Researcher: The target is a DUF424 family protein from Thermoplasmata. Its site is mostly strands, with some helix and loop residues, and the binder is an antibody Fv.

Target sequence: MSGTFYFKEHKHPKETLFAICDSEILGETFRDGDIRITVEESFYGGDLIEEVDLRSVIGSFTIINIVGNRAVDLAIEEGIIDPECVIVIGGVKHAQAVTL

Starting design: VH: DVQLQESGPSLVKPSQTLSLTCSVTGDSIPFNDWSWIRKFPGNRLEYMGYVLIGLGPIYNPSLKSRISITRDTSKNQYYLDLNSVTTEDTATYYCANRYAEYWGQGTLVTVSA VL: DIVLTQSPATLSVTPGNSVSLSCRASQSVGKRLHWYQQKSHESPRLLIKFASKLASGIPSRFSGSGSGTDFTLSINSVETEDFGMYFCQQDRRLPHTFGGGTKLEIK

In silico complex, binder last:
Amino acid sequence: MSGTFYFKEHKHPKETLFAICDSEILGETFRDGDIRITVEESFYGGDLIEEVDLRSVIGSFTIINIVGNRAVDLAIEEGIIDPECVIVIGGVKHAQAVTL
Amino acid sequence: DVQLQESGPSLVKPSQTLSLTCSVTGDSIPFNDWSWIRKFPGNRLEYMGYVLIGLGPIYNPSLKSRISITRDTSKNQYYLDLNSVTTEDTATYYCANRYAEYWGQGTLVTVSA
Amino acid sequence: DIVLTQSPATLSVTPGNSVSLSCRASQSVGKRLHWYQQKSHESPRLLIKFASKLASGIPSRFSGSGSGTDFTLSINSVETEDFGMYFCQQDRRLPHTFGGGTKLEIK
């Protein structure tokens, strides 16, 4: 499913979070020595969307939480994520940012 | 505005489990990562671990199987459990956000027989 | 683990003079090096983020510089309220680590 992502909106009275991951990594576990992460389906498992749809919504959030090399690179390309704020765990990029 | 408050025992016996609570008010807990940091006598700071929302807990390998960090979003609380403590675990324990912009007041925990 | 080595361990200064504190990383952290102040009986306070960016509410007499492995915190015209501990911290790689600290004290 190249070029697809999971997209989930988490609403709270004062803020909205967009949770985004590469479609191929949902539910997967990645390890970096003794440190590991699991891409939780309850948090990231939402609508399956194409890249063009992601680009159209990525600028309208108060918080964005992204995991996956394709999704993070796209967010950097769109100027939403500062590359210096990206962390890598088990070969997988992750970033969270706040915007208007 | 975010306010953090650590609570729990000030004295724990060796071999017991140290359990602390971080109560968070202000910003939404479901959307923020929170961490535990401790300061030993002699001013050494150690990042113990934190919860990445959606990805699970990340622990300092030096604490390995002794540490557990959990949360209760309905109470806006984060919990630290440190098992099998020794006198080397005597420290001031802080909760803080992921980027350590906000810190709690800290709570001194002494491990002594 | 990335080891952060701070020097000097103690720095005695007369108020009004300027000082520089050093932090060296055992491997490159890029610009992901942050500086904290901790006064007696207080929690740490973020001073400088990303090597050189002044945190909100921090006086402009504080500044930071460096990248890679060598970093400096500078305090221009030290005030009496500045005495205390100073720590650097990296978050480039897990586990996140702190330096051993520099104590700034009155001469």

How do they meet?

Modeller: All structures and binding outcomes here are computed, and none has been checked by experiment. Numbering is sequential along each chain. Antibody residues are marked heavy or light, and the rest are the target's.

In CDR-H1, heavy Phe31 rests against His10, His12, Glu15, Leu17 and Ile63. In CDR-H2, heavy Leu55 sits among Ile37, Val39, Tyr44, Val67 and His94, while the backbones of heavy Gly54 and heavy Leu55 hydrogen-bond to those of Glu40 and Thr38. The light chain meets Ile35, Glu84, Cys85 and Ile89.

Researcher: What happens in the first step, heavy S28Y with light L94F?

Modeller: Heavy Ser28 grazes His12 and Glu15, and light Leu94 in CDR-L3 contacts Ile35 and Ile89. The pair is predicted to improve binding and becomes the best design so far. Light Phe94 keeps only Ile35, and heavy Tyr28 has no stable contact. Heavy Leu52 and heavy Ile58 gain packing against Ile87 and Ile89, which may outweigh contacts lost by heavy Arg98 and light Arg32.

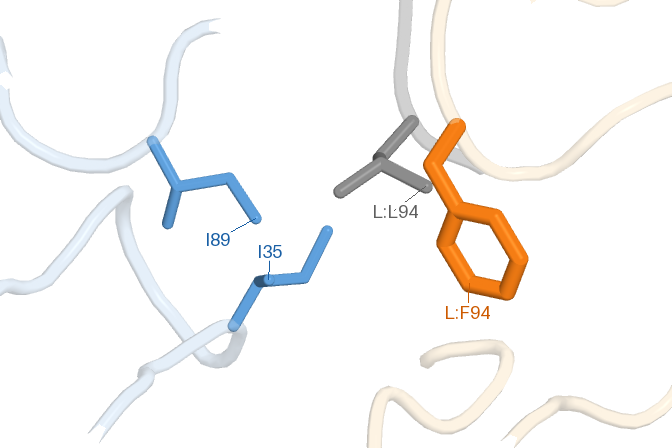
Light L94F beside target Ile35 and Ile89, with the old side chain gray, the new one orange and target residues blue. Throughout, dashed lines are the polar contacts of just the one model drawn; the description keeps to bonds found in a majority of the models.

Researcher: And heavy I29G/G56D on that design?

Modeller: Heavy Ile29 has no lasting contact, and heavy Gly56 skims Glu40. The variant is predicted to bind far worse and cannot be placed reliably. An aspartate could repel Glu40, or losing the isoleucine could loosen CDR-H1.

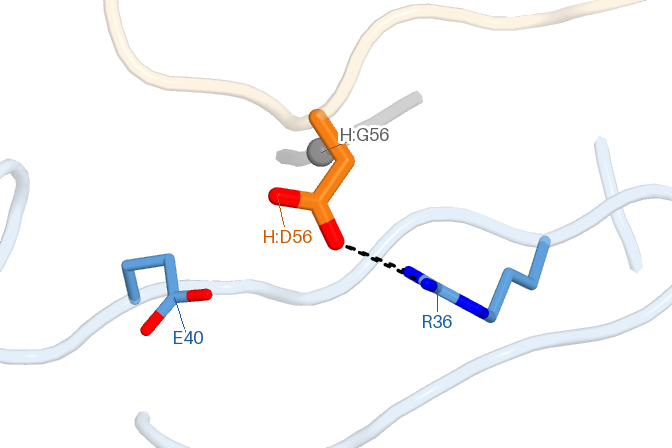
Heavy G56D near target Arg36 and Glu40.

Researcher: What about heavy L52V/G54E?

Modeller: Heavy Leu52 lies against Ile87 and His94, and heavy Gly54 makes its backbone bond with Glu40. This is a much poorer predicted binder, with no dependable binding position. Perhaps the close backbone pairing leaves little room for a side chain.

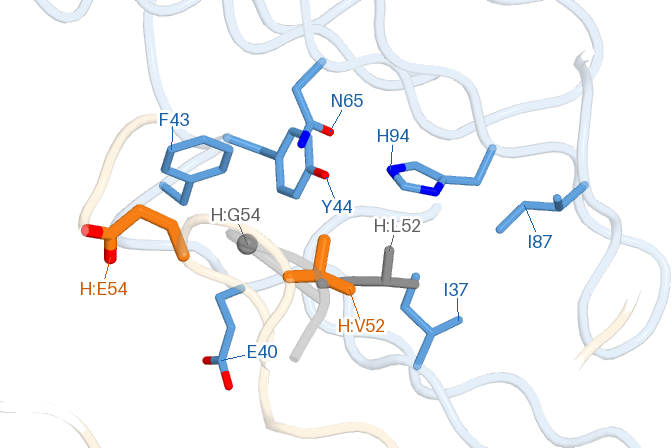
Heavy L52V/G54E with target Glu40, Phe43, Ile87 and His94.

Researcher: How do the same positions take heavy L52P/G54F?

Modeller: With the same contacts at stake, the pair is predicted to be very damaging. No convincing complex emerges. Proline may distort the loop, or phenylalanine may crowd the target.

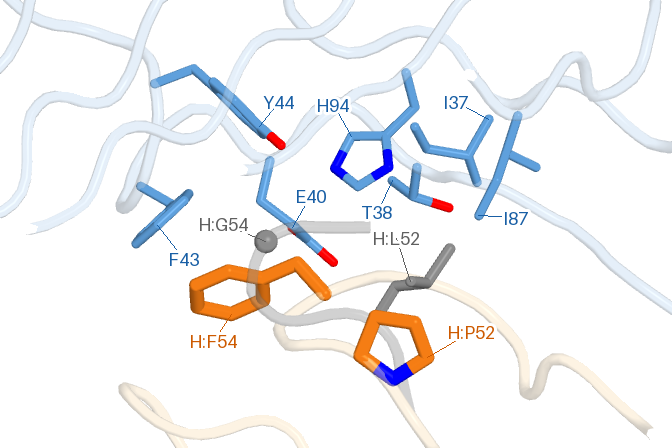
Heavy L52P/G54F with target Glu40, Tyr44, Ile87 and His94.

Researcher: What does heavy P30Q/I53F do?

Modeller: Heavy Pro30 contacts His12, and heavy Ile53 contacts Phe43. The mutations are predicted to impair binding severely. Heavy Phe53 keeps Phe43 and adds a backbone hydrogen bond to Asn65, and new polar contacts appear elsewhere. But heavy Gln30 only brushes the target and heavy Phe31 loses His10, so the bulkier pair may unsettle CDR-H1.

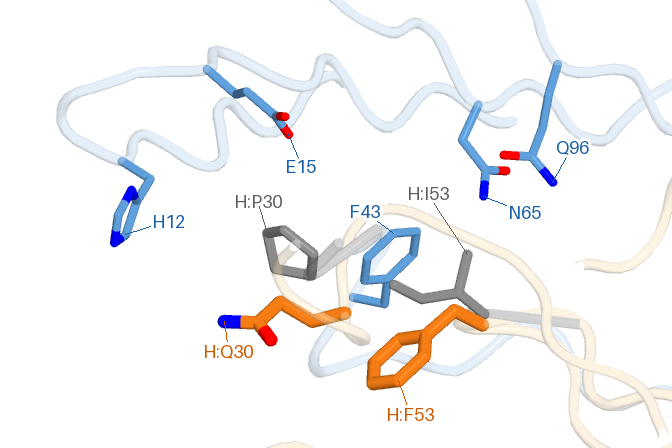
Heavy P30Q/I53F near target His12, Phe43 and Asn65.

Researcher: And heavy P30A/I53V?

Modeller: Starting from those same contacts with His12 and Phe43, this variant is predicted to bind better, and both mutations carry forward. Heavy Val53 retains Phe43, while heavy Ala30 just reaches His12. Smaller side chains may let the loops settle, though the contacts do not explain the gain.

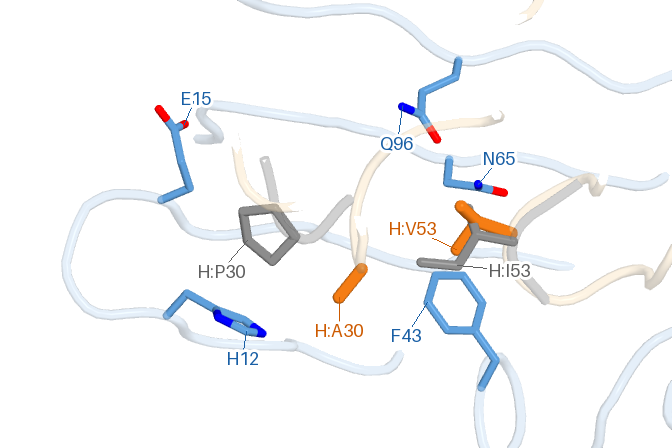
Heavy P30A/I53V near target His12, Phe43 and Asn65.

Researcher: What about heavy N32H alone?

Modeller: Heavy Asn32 makes only glancing contact with Gln96. The mutation is predicted to be advantageous and joins the best design so far. Heavy His32 hydrogen-bonds to Glu15 and packs against Ile63, so its polar ring probably suits a spot that is part charged, part hydrophobic. The backbones of heavy Tyr28 and heavy Val53 gain bonds to Glu15 and Asn65, and heavy Asp33 replaces the heavy Phe31 backbone as the partner of Gln96.

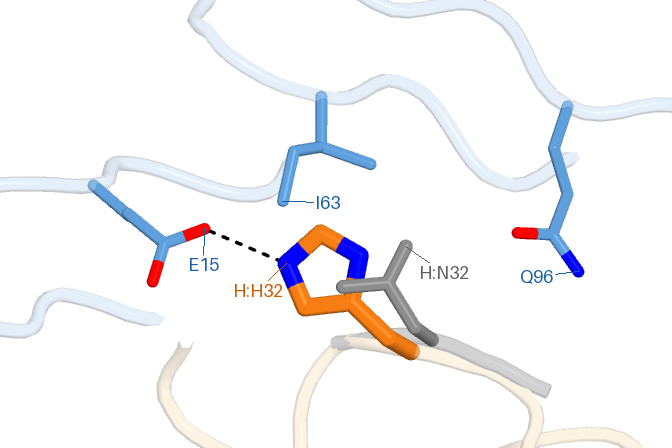
Heavy N32H with target Glu15, Ile63 and Gln96.

Researcher: How does heavy D27T/D33T fare?

Modeller: Heavy Asp27 sits near the similarly charged Glu15, and heavy Asp33 bonds to Gln96. The result is expected to be a much weaker binder. Heavy Thr27 hydrogen-bonds to Glu15, but heavy Thr33 loses touch with the target. That loss may outweigh the relieved repulsion, even though Gln96 regains its earlier backbone partner.

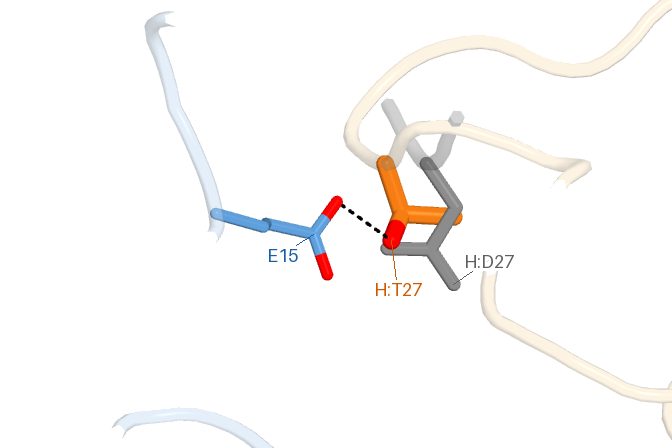
Heavy D27T beside target Glu15.

Researcher: And heavy L52Y with light R32W?

Modeller: Heavy Leu52 contacts Ile87 and His94, and light Arg32 in CDR-L1 now bonds to the Glu84 backbone. This step is predicted to be strongly damaging and leaves the binding position uncertain. Either aromatic side chain may be too bulky.

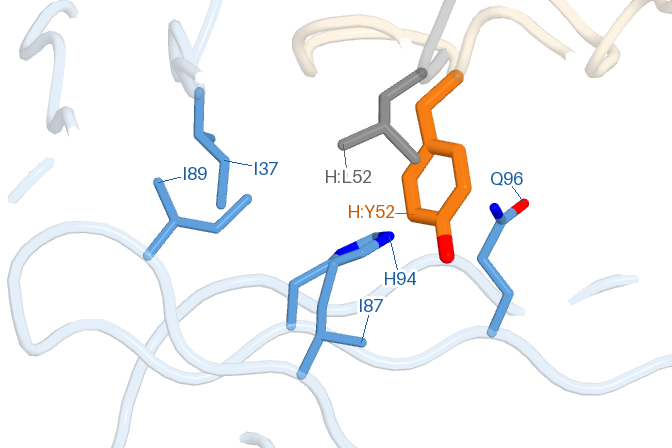
Heavy L52Y among target Ile87, Ile89 and His94.

Researcher: What comes of heavy D27E/F31Y?

Modeller: Heavy Asp27 neighbours Glu15, and heavy Phe31 covers its original patch plus Lys11. The pair is predicted to be tolerated, with binding about unchanged, and is not kept. Heavy Glu27 grazes Glu15. Heavy Tyr31 preserves most of the packing and bonds to the Lys11 backbone, suggesting that either ring fits.

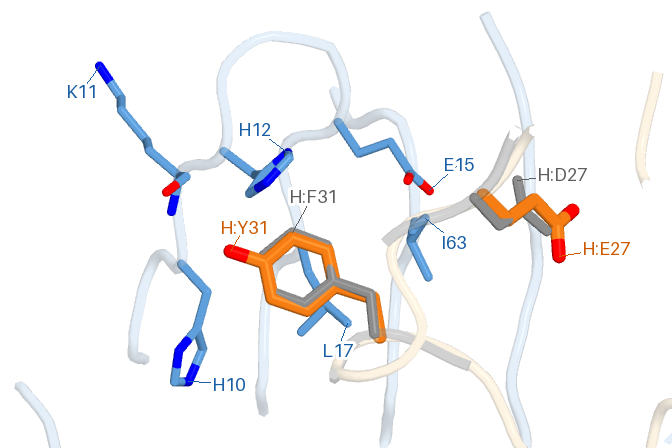
Heavy D27E/F31Y with target His10, Lys11, His12 and Glu15.

Researcher: What about heavy Y28H/G54K?

Modeller: Heavy Tyr28 now leans on His12 as well as bonding to Glu15, and heavy Gly54 pairs with Glu40. The variant is predicted to bind far worse, with no trustworthy placement. Each replacement of this glycine has ended that way, which suggests a need for its size or flexibility, although each came with another mutation.

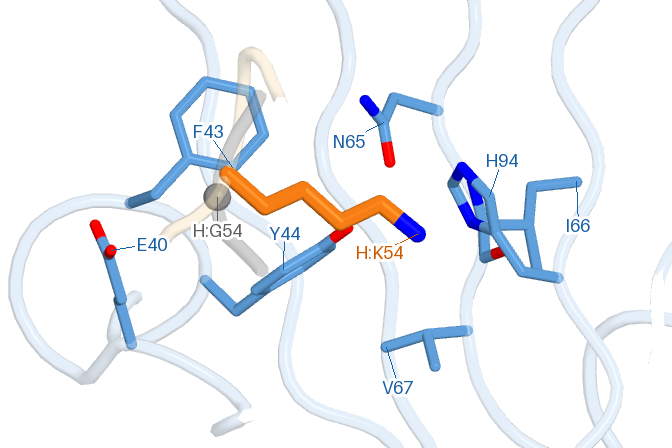
Heavy G54K, laid onto the earlier design's pose, near target Glu40, Phe43 and Tyr44.

Researcher: And heavy Y28S/L55V?

Modeller: Heavy Tyr28 has those same contacts, and heavy Leu55 fills the largely hydrophobic patch around Val39. This is a far poorer predicted binder. Heavy Val55 keeps its backbone bond but loses Val39, Val67 and His94, and heavy Ser28 scarcely reaches His12. Valine is probably too short, though either mutation could contribute.

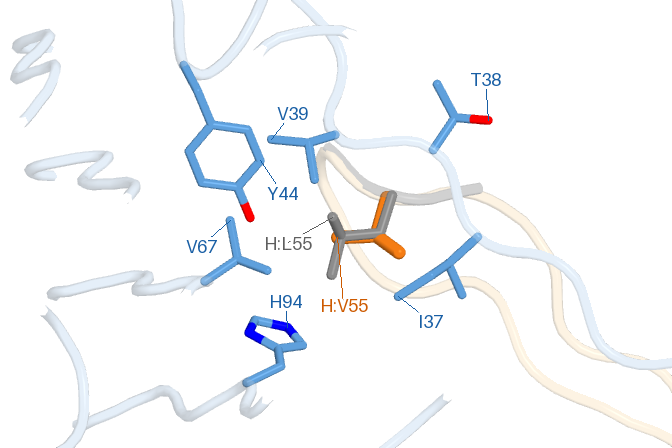
Heavy L55V among target Ile37, Val39, Tyr44, Val67 and His94.

Researcher: What does heavy L52I/R98Q do?

Modeller: Heavy Leu52 rests on Ile87 and His94, while heavy Arg98 in CDR-H3 skims Ile87 and Gln96. The pair is predicted to impair binding. Both new residues make only faint contact. Isoleucine branches closer to the backbone than leucine and may fit less snugly.

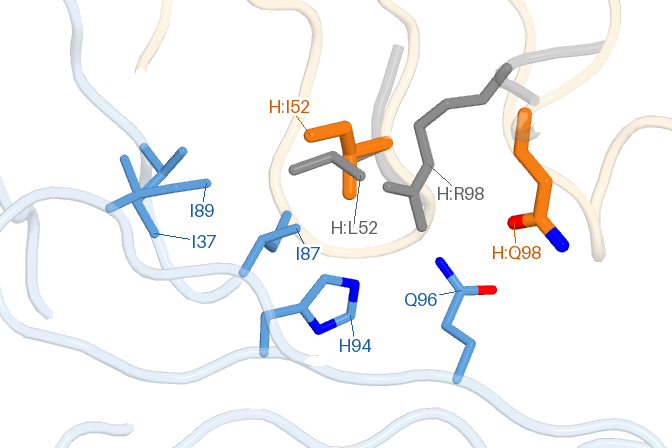
Heavy L52I/R98Q near target Ile87, His94 and Gln96.

Researcher: How about heavy F31R with light F50H?

Modeller: Heavy Phe31 spans the patch around His12, while light Phe50 in CDR-L2 now has no stable contact. The variant is expected to be a much weaker binder. Heavy Arg31 forms a salt bridge with Glu15 but gives up His10, Lys11 and Ile63, and light His50 meets Cys85. The charge pair apparently cannot replace a ring's broad packing.

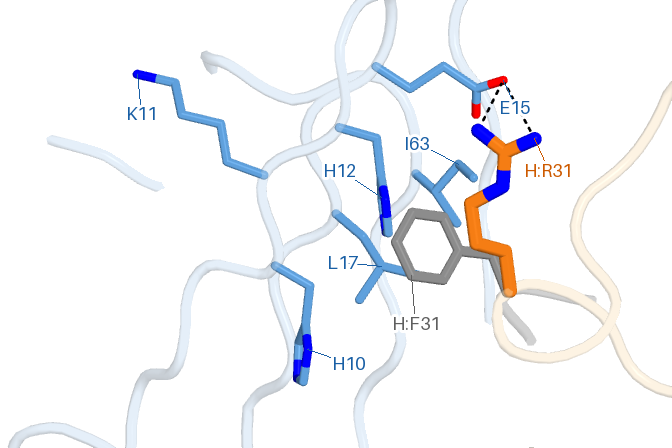
Heavy F31R with target His10, His12, Glu15 and Ile63.

Researcher: And heavy D27G/L55G?

Modeller: Heavy Asp27 lies near Glu15, and heavy Leu55 occupies its hydrophobic patch. The mutations are predicted to impair binding greatly, and no reliable complex results. Removing the leucine side chain probably empties the patch, and glycines may also loosen the loops.

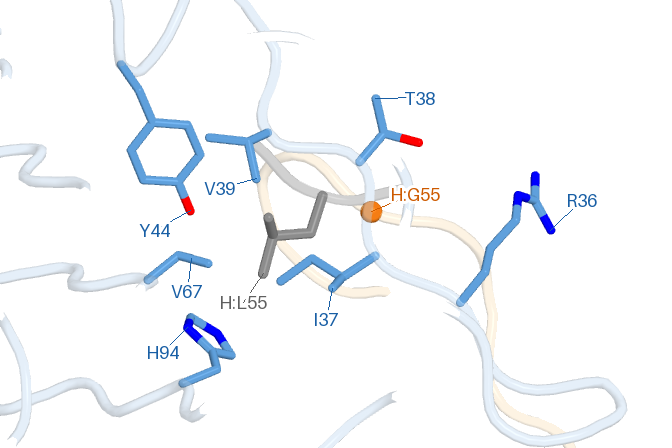
Heavy L55G among target Ile37, Val39, Tyr44 and Val67.

Researcher: What happens with heavy Y50N/L55V?

Modeller: Heavy Tyr50 brushes Ile87, and heavy Leu55 sits as before. This variant is predicted to bind much worse. Heavy Asn50 has no lasting contact, heavy Val55 misses Val39 and His94, and heavy Leu52 loses its packing. That again suggests valine lacks reach, without isolating its effect.

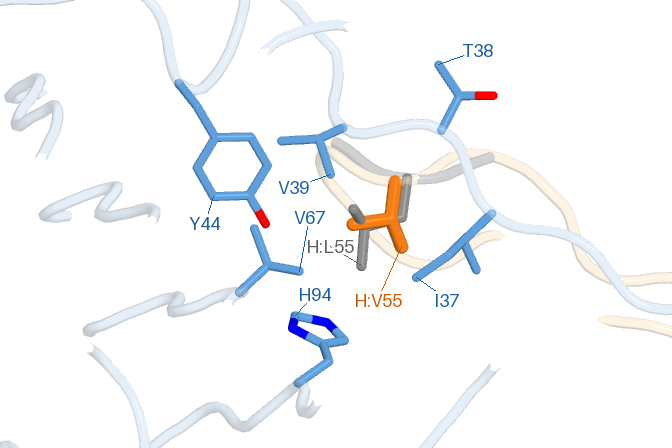
Heavy L55V beside target Thr38, Val39, Tyr44 and His94.

Researcher: And heavy I58L with light F94V?

Modeller: Both existing residues press against Ile35. The result is a poorer predicted binder. Light Val94 retains that contact, but heavy Leu58 only skims Ile35 and its surroundings. Looser packing here, along with contacts lost at Ile63 and Ile87, may be responsible.

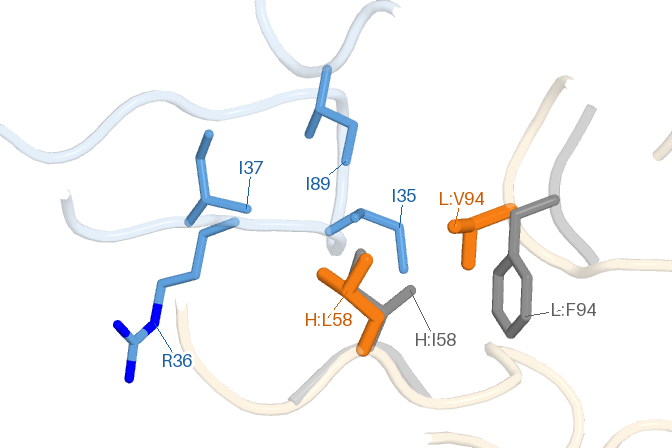
Heavy I58L and light F94V near target Ile35, Ile37 and Ile89.

Researcher: What about heavy L52S/Y99E?

Modeller: Heavy Leu52 contacts Ile87 and His94, while heavy Tyr99 in CDR-H3 has no consistent target partner. The pair is predicted to be very damaging. Heavy Ser52 hardly reaches His94, heavy Glu99 finds no steady partner, and CDR-H1 loses its bonds to Glu15. Serine is probably too small and polar, though the glutamate could act indirectly.

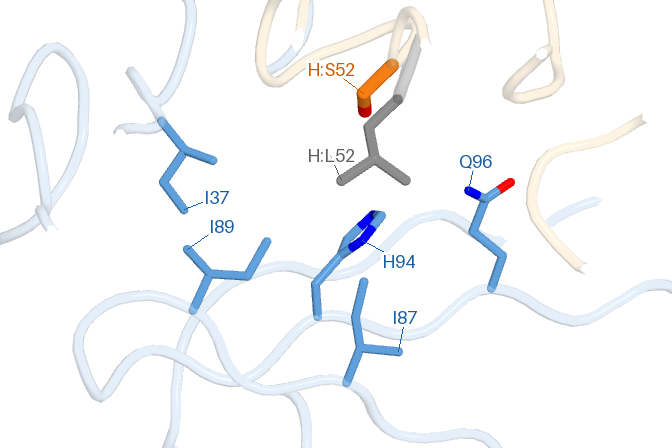
Heavy L52S near target Ile87, Ile89 and His94.

Researcher: Which design is best overall?

Modeller: The one carrying heavy S28Y/P30A/N32H/I53V and light L94F. It is predicted to bind far better than the start, and its interface is modelled with confidence.

Final design: VH: DVQLQESGPSLVKPSQTLSLTCSVTGDYIAFHDWSWIRKFPGNRLEYMGYVLVGLGPIYNPSLKSRISITRDTSKNQYYLDLNSVTTEDTATYYCANRYAEYWGQGTLVTVSA VL: DIVLTQSPATLSVTPGNSVSLSCRASQSVGKRLHWYQQKSHESPRLLIKFASKLASGIPSRFSGSGSGTDFTLSINSVETEDFGMYFCQQDRRFPHTFGGGTKLEIK

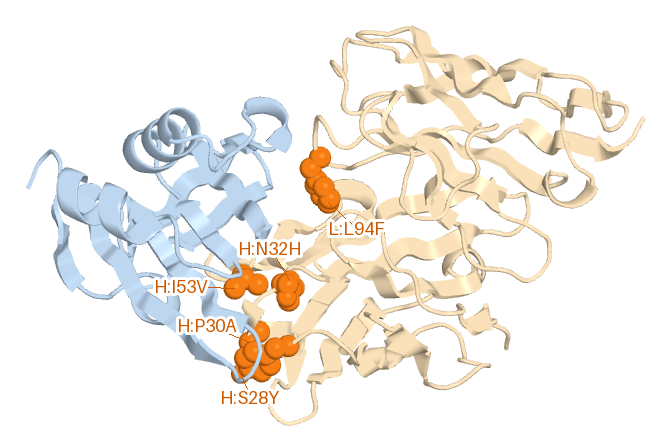
The whole final complex, with the target pale blue, the binder pale orange and side chains that differ from the start as orange spheres.

Researcher: So what does this target want from a binder?

Modeller: The predictions favor an interface carried by CDR-H1 and CDR-H2, though paired mutations make most single-position preferences inferences. In CDR-H1, they favor phenylalanine or tyrosine at heavy 31 and histidine at heavy 32, beside Glu15 and Ile63, with aspartate at heavy 33 for Gln96. In CDR-H2, they favor leucines at heavy 52 and 55 for hydrophobic packing, and glycine at heavy 54 where the backbones pair. Compact residues at heavy 30 and 53 do well together, as do tyrosine at heavy 28 and phenylalanine at light 94, which shares Ile35 with heavy Ile58.

They argue against adding a side chain at heavy 54, shortening heavy 55, reshaping heavy 52, enlarging heavy 30 and 53 together, or trading the ring at heavy 31 for a salt bridge.